# Side-chain swaps in a minibinder against a Rhizobium DUF4263 protein

An arginine flanked by a proline and an aspartate marks one loop of the binding site on the target, a DUF4263 domain-containing protein from Rhizobium. The site also takes in strands that mix charged and aliphatic residues, along with the end of the chain.

The target sequence, which may be one domain of the protein: MERHVRTMLKLREIDRNFKRRSFNDGVYSATFPFVELANDKPVKILKPIYLGQDDPSRILDHGNKWLFTVNRLKQLLPRDIVFAVEGPTGQSSRRRAFQEAIDQFRASDIQVVDATREHELLEAVRS

The starting design, a 66-residue minibinder: NSISAEEVRRRIRSKKERIARLKDPKLALNVAGRMLNLAQANPGISPEEIKEIKRIYMRAQKLAAQ

Every gain, loss and tie described here is estimated by computation, as is every structure, and none is measured. Each step applies one or two swaps to the incumbent, the best design so far. Swaps always refer to the binder.

In the starting model, the binder's N-terminal loop lies along target residues Glu36 to Asp40. Its first helix reaches the target's Glu36, Arg126 and Ser127, and its second helix meets the target's Lys41, Val43, Arg79, Asp80 and Asp109.

## The N-terminal loop and the first two helices

S2W+K15H ranks far worse than the starting design. The binder's Ser2 hydrogen bonds to target Asp40 and to the backbone of Asn39 and Asp40, whereas tryptophan keeps only a contact with target Leu37. His15 merely grazes target Ser127, whose backbone Lys15 bonds to, and binder Arg34 loses its bond to the backbone of target Asp109. The missing hydrogen bonds are a plausible cause, though the cost cannot be divided between the swaps.

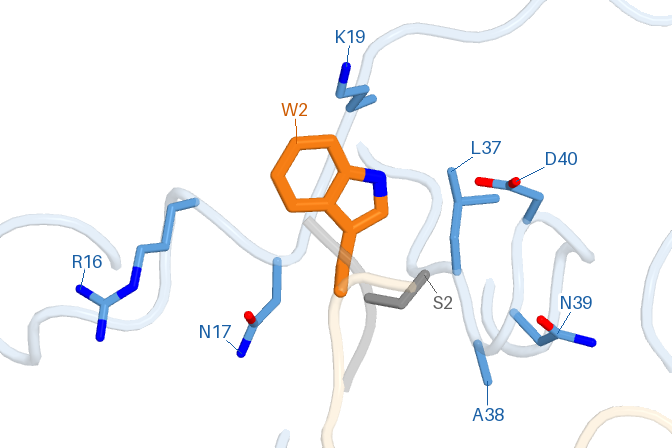
S2W near target Leu37, Ala38, Asn39 and Asp40, with the old side chain in gray, the new one in orange and target residues in blue. These views use one predicted model apiece and draw its polar contacts as dashes; the description keeps to bonds found in a majority of the models.

With E7H, predicted binding is much weaker. Glu7, in the binder's first helix, makes only marginal contact with target Arg126, yet the histidine variant cannot be placed reliably on the target. So slight a contact does not explain the result, although a negative charge may be useful near that arginine.

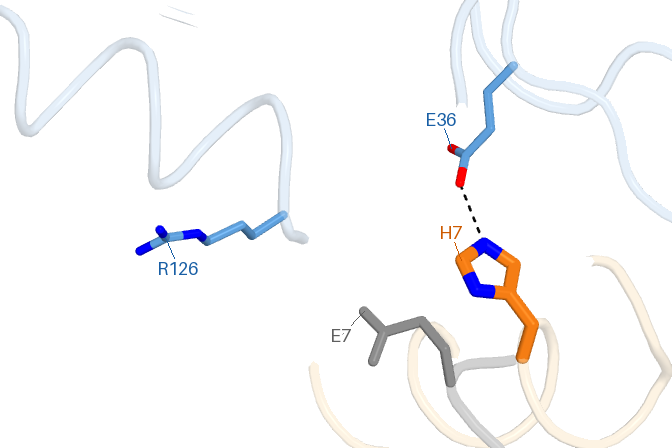
E7H with target Glu36 and Arg126.

S2N+R34E comes out ahead in the prediction and becomes the incumbent. Binder Asn2 retains the hydrogen bonds of serine and also rests against target Asn39. In the second helix, Glu34 gives up arginine's salt bridge to target Asp80 and its hydrogen bonds to Gln111 and the backbone of Ile81 and Asp109. It lies instead against target Arg79 and the like-charged Asp80.

Elsewhere, binder Lys15 trades its bond to target Ser127 for a salt bridge with Asp80, and binder Tyr57 loses its bond to target Arg79. The closer fit at position 2 or the new salt bridge may outweigh the losses, but neither swap is tested alone.

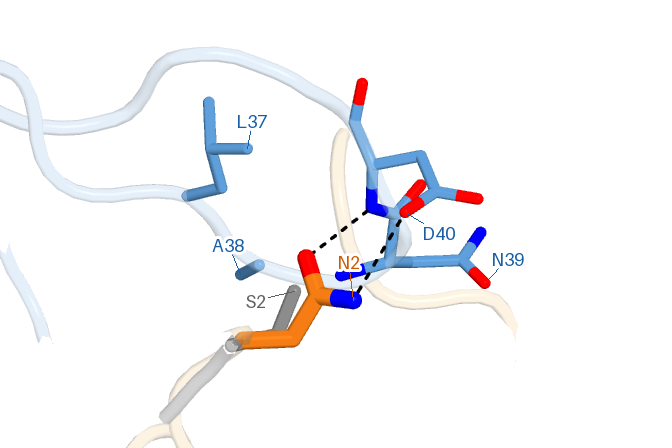
S2N beside target Leu37, Ala38, Asn39 and Asp40.

## The second helix at Asp109 and Val43 of the target

N30D is predicted to bind far worse than the new incumbent. Binder Asn30 sits against target Asp109, and aspartate keeps that contact while bringing a negative charge to it. Because the two side chains are almost the same shape, repulsion between carboxylates is the likely cause.

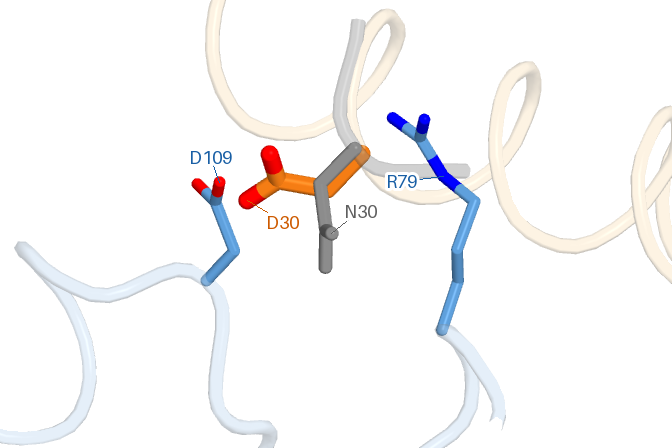
N30D with target Arg79 and Asp109.

L38A falls far behind in the prediction. The binder's Leu38 presses against target Val43, a nonpolar contact in a largely polar site, and with alanine the complex has no dependable arrangement. A methyl group is probably too short to reach the valine and shield it from water.

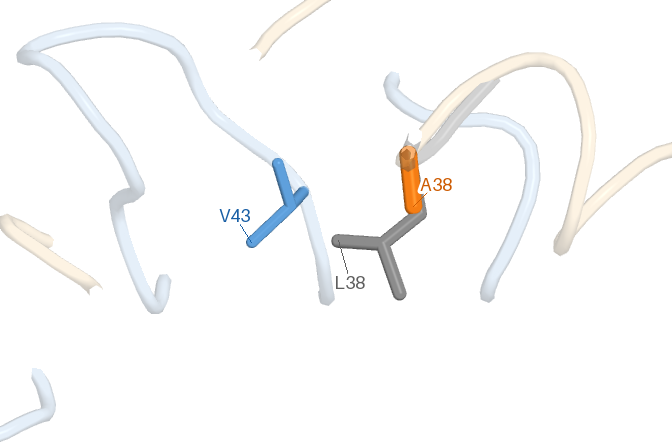
L38A near target Val43, with the variant laid onto the earlier design's pose.

## Around the target's Glu36 strand and chain end

For I3L+K15E, the ranking is far worse. Binder Ile3 lies against target Glu36 and Ala38 and shares a backbone hydrogen bond with Leu37, while binder Lys15 pairs with target Asp80. The variant's placement is uncertain. Glutamate could be repelled by Asp80, and leucine lacks the β-branching that suits an extended backbone, so either swap may contribute.

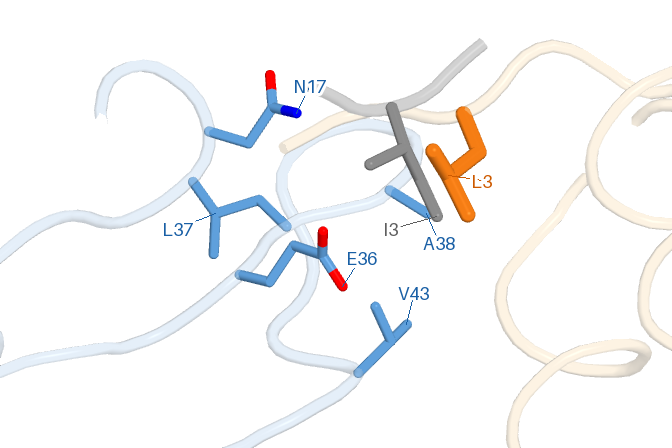
I3L superimposed on the earlier design's pose, near target Asn17, Glu36, Leu37 and Ala38.

R11A makes predicted binding much weaker. From the binder's first helix, Arg11 forms a salt bridge with target Glu36 and contacts Ser127, and without it no convincing binding mode emerges. These interactions appear to be worth more than any relief from removing a positive charge near target Lys44.

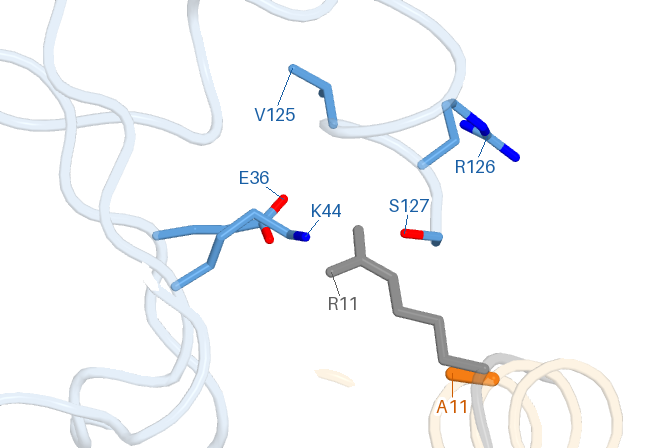
R11A overlaid on the earlier design's pose, with target Glu36, Lys44 and Ser127.

N2H+G33Q comes out far behind in the prediction. Binder Asn2 hydrogen bonds to the target's Asn39–Asp40 loop, and binder Gly33 just brushes target Arg79. The variant yields no trustworthy complex. A histidine ring may miss the bonding geometry of the loop, or glutamine may crowd the space that glycine leaves open.

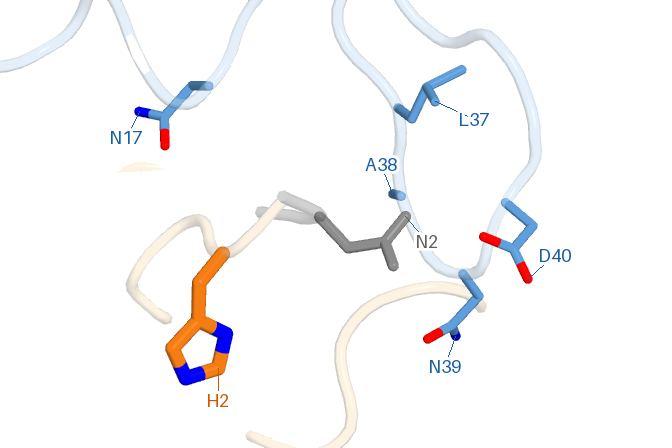
N2H with target Asn17 and the stretch from Leu37 to Asp40.

R10N ranks worse. Binder Arg10 donates a hydrogen bond to the backbone of target Arg126, despite their like charges, while the shorter asparagine makes no lasting contact with the target. Binder Lys15 also ends up near the positive charge of target Lys44. Arginine's reach and its guanidinium group probably both help it make the backbone bond.

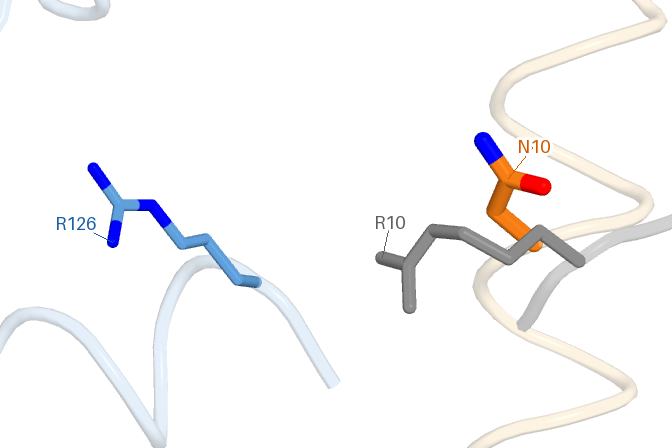
R10N beside target Arg126.

## Contacts with the target's Asp80, Ala107 and Ala38 regions

K15M+K26V is predicted to bind far worse. The swaps remove the binder amines that form a salt bridge with target Asp80 (Lys15) and a hydrogen bond with the backbone of target Ala107 (Lys26), and the variant has no well-defined position. Neither nonpolar replacement can make such bonds, but which loss matters more is unresolved.

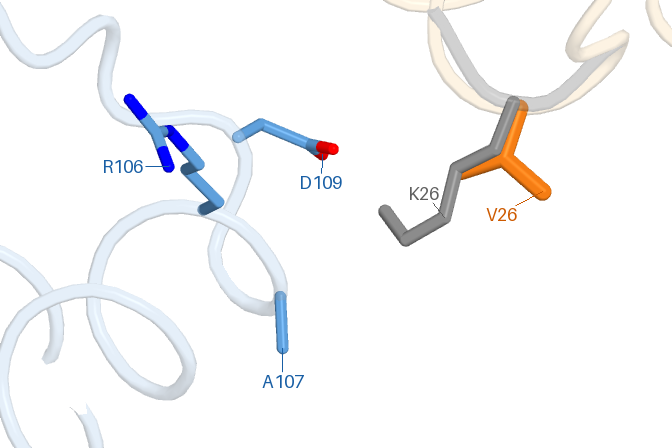
K26V laid onto the earlier design's pose, near target Arg106, Ala107 and Asp109.

N42Q ranks better and joins S2N+R34E in the incumbent. Asn42, in the loop after the binder's second helix, has no persistent target contact, and glutamine only just reaches target Ala38. The extra methylene extends the same amide a little further, but so light a contact does not fully explain the gain.

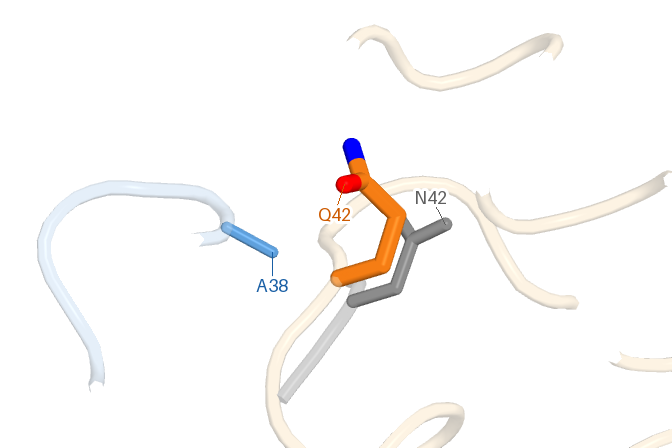
N42Q beside target Ala38.

With A41L+Y57E, predicted binding is weaker. Binder Leu41 keeps alanine's contact with target Lys41 and adds a hydrogen bond from its backbone to target Asn39. Position 57, in the third helix, skims target Arg79 before and after. Other contacts shift: binder Asn1 exchanges a backbone bond with target Arg16 for contact with Lys19, binder Asn2 no longer rests against target Asn39, and binder Asn37 loses its bond to the backbone of target Arg79. The binder may be seated differently, at a cost that exceeds the local gain.

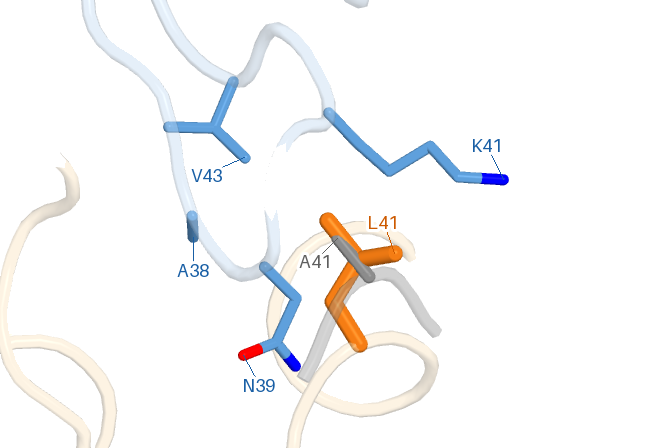
A41L among target Ala38, Asn39, Lys41 and Val43.

E34N ranks about level with the incumbent and is not retained at this step. Binder Asn34 stays against target Arg79 and Asp80, removes the like-charge pairing with Asp80 and hydrogen bonds to Arg79. Binder Asn37, however, loses its bond to that arginine's backbone, so the changes may cancel.

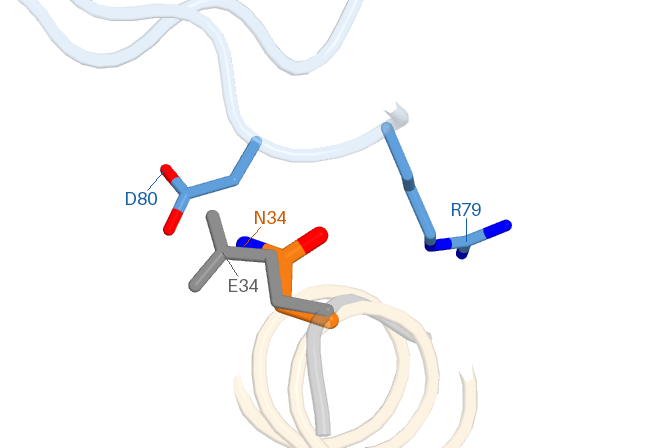
E34N with target Arg79 and Asp80.

K15E+K26M lands far behind in the prediction. In the incumbent, binder Lys15 still pairs with target Asp80, while binder Lys26 is now only in glancing contact with target Ala107 and Asp109. The variant cannot be positioned with confidence. Charge reversal opposite Asp80 is the more obvious suspect, although the paired swap prevents a firm assignment.

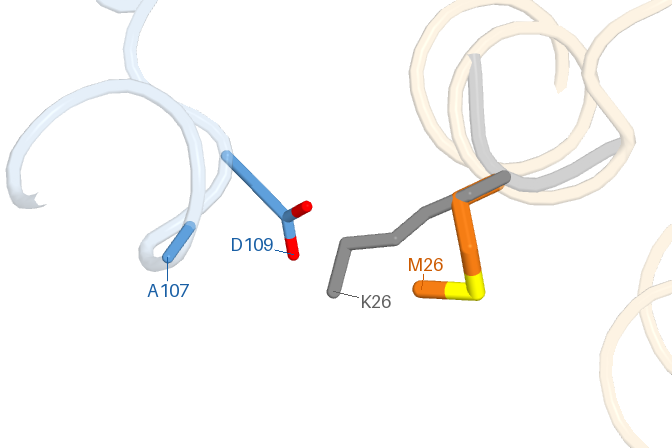
K26M superimposed on the earlier design's pose, with target Ala107 and Asp109.

Predicted binding for K15M+L29R is much weaker. Methionine cannot keep the salt bridge to target Asp80, and arginine adds a positive charge where binder Leu29 lightly meets target Arg79. No reliable complex results. A lost attraction and a new repulsion are both plausible causes.

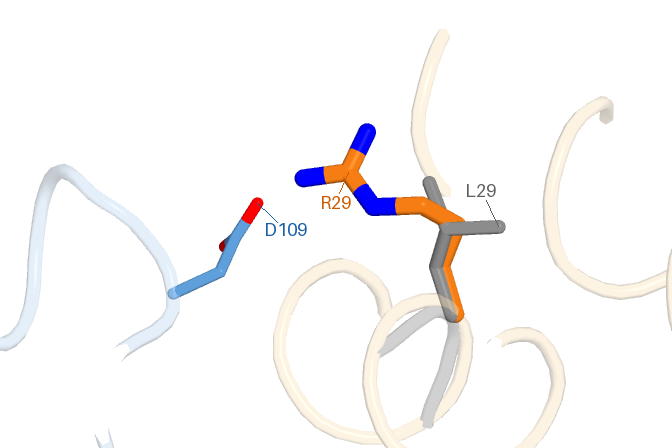
L29R overlaid on the earlier design's pose, near target Asp109.

## The target backbone at Leu37 and Arg126

I3P ranks far worse. Binder Ile3 fits against target Asn17, Glu36 and Ala38 while its main chain hydrogen bonds with that of Leu37, and the proline variant finds no settled placement. Proline has no amide hydrogen and restricts the backbone, so it probably disrupts both the pairing with the strand and the side-chain fit.

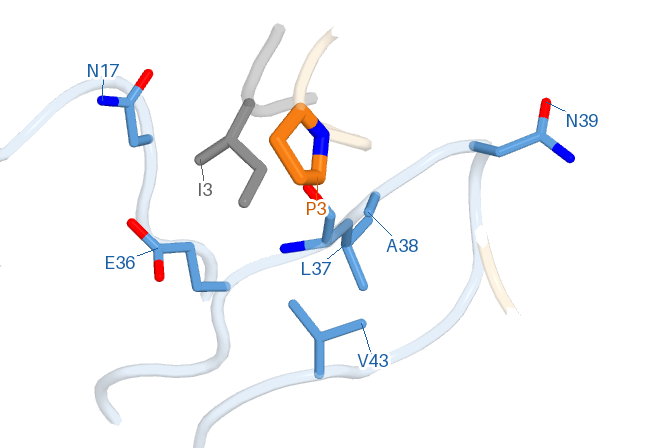
I3P laid onto the earlier design's pose, with target Asn17, Glu36, Leu37 and Ala38.

R10K+L29F is predicted to bind far worse. Binder Lys10 keeps the positive charge but loses the bond to the backbone of target Arg126 and holds no stable contact. Binder Phe29, like leucine, only grazes target Arg79, and binder Asn1 loses its backbone bond with target Arg16. Together with R10N, this suggests that position 10 needs more than charge or polarity, though phenylalanine may share the blame.

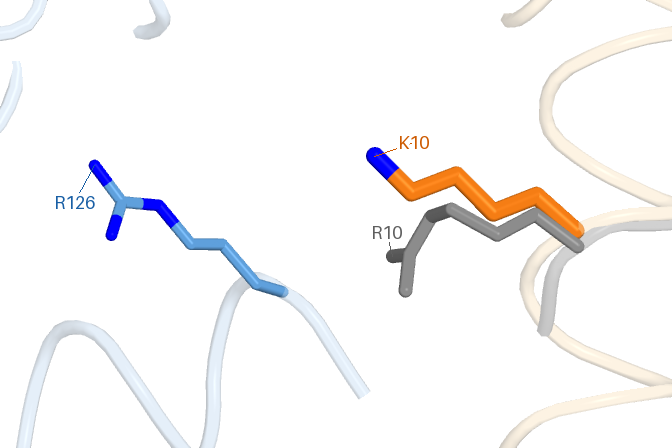
R10K beside target Arg126.

## The target's Arg79 loop and Ala38

E34N+N37Q comes out ahead in the prediction, and both swaps pass into the incumbent. Binder Gln37 keeps asparagine's contact with target Arg79 and the hydrogen bond to its backbone, and it also reaches target Pro78. Binder Asn34 lies against target Arg79 and Asp80 without a negative charge. Since E34N alone is level on the same background, the gain points to N37Q, by itself or in concert with Asn34. The longer amide may preserve the backbone bond that Asn37 loses when E34N is made alone.

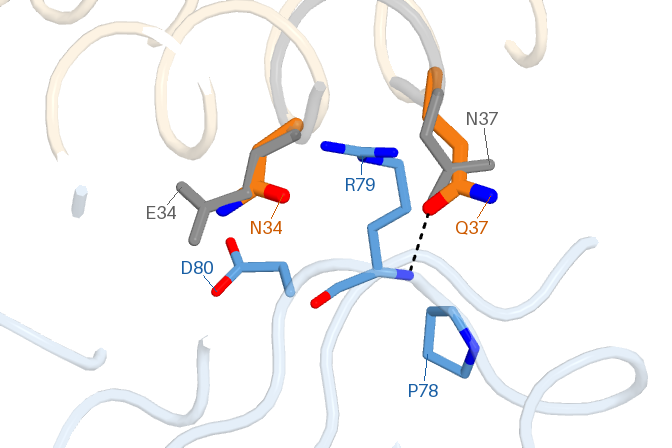
N37Q and E34N with target Pro78, Arg79 and Asp80.

Q42A leaves predicted binding essentially unchanged, and the incumbent keeps Gln42. Both side chains make faint contact with target Ala38, and in the variant binder Asn2 gains a contact with that residue. The glutamine amide therefore seems dispensable, and the earlier gain from N42Q may owe more to removing asparagine than to lengthening the side chain.

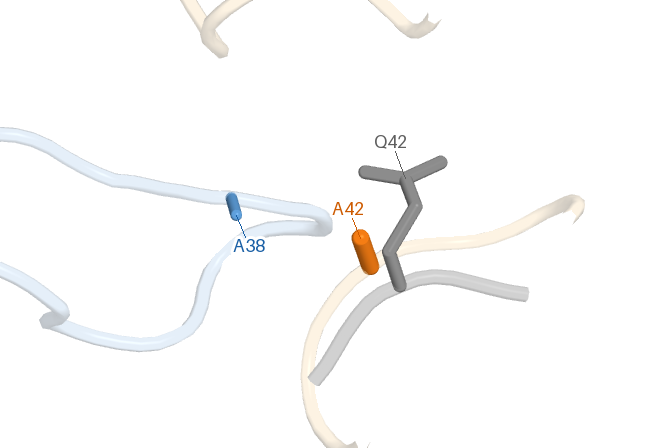
Q42A beside target Ala38.

## The interface as a whole

The best design overall carries S2N+R34N+N37Q+N42Q relative to the start. It ranks far better than the starting design, and its interface is predicted with confidence.

Its sequence: NNISAEEVRRRIRSKKERIARLKDPKLALNVAGNMLQLAQAQPGISPEEIKEIKRIYMRAQKLAAQ

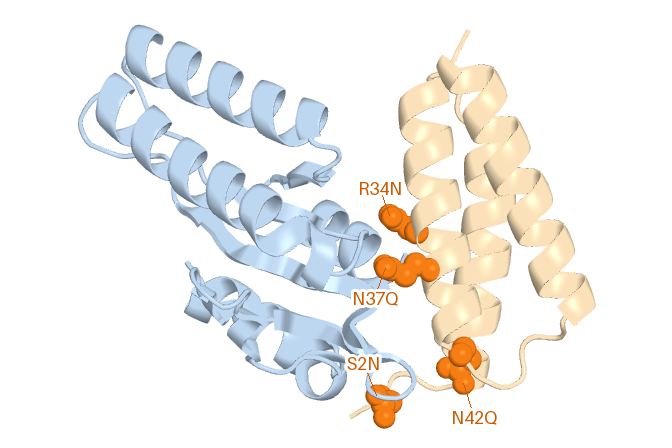
The final complex, with the target in pale blue, the binder in pale orange and side chains that differ from the start as orange spheres.

The predictions favor a binder that hydrogen bonds to the target's exposed backbone. In the N-terminal loop, that means a small polar residue such as asparagine at position 2, facing target Asn39 and Asp40, and isoleucine at position 3, paired through its main chain with target Leu37. In the first helix, they favor arginine at position 10 for the backbone of target Arg126 and at position 11 for a salt bridge with target Glu36.

Along the second helix, the preferred residues are neutral amides: Asn30 opposite target Asp109, and Asn34 and Gln37 against the target's Pro78–Asp80 loop. Leucine at position 38 supplies nonpolar bulk against target Val43, while position 42 accepts glutamine or alanine about equally.

The predictions disfavor an acid at binder position 30, proline at 3, histidine in place of Glu7, and shortening of Arg10, Arg11 or Leu38. Designs with a ring at position 2 or a replacement for Lys15 also rank far worse. That evidence comes only from paired swaps, however, and the Lys15 salt bridge is not among the final design's contacts, so keeping that lysine is a precaution.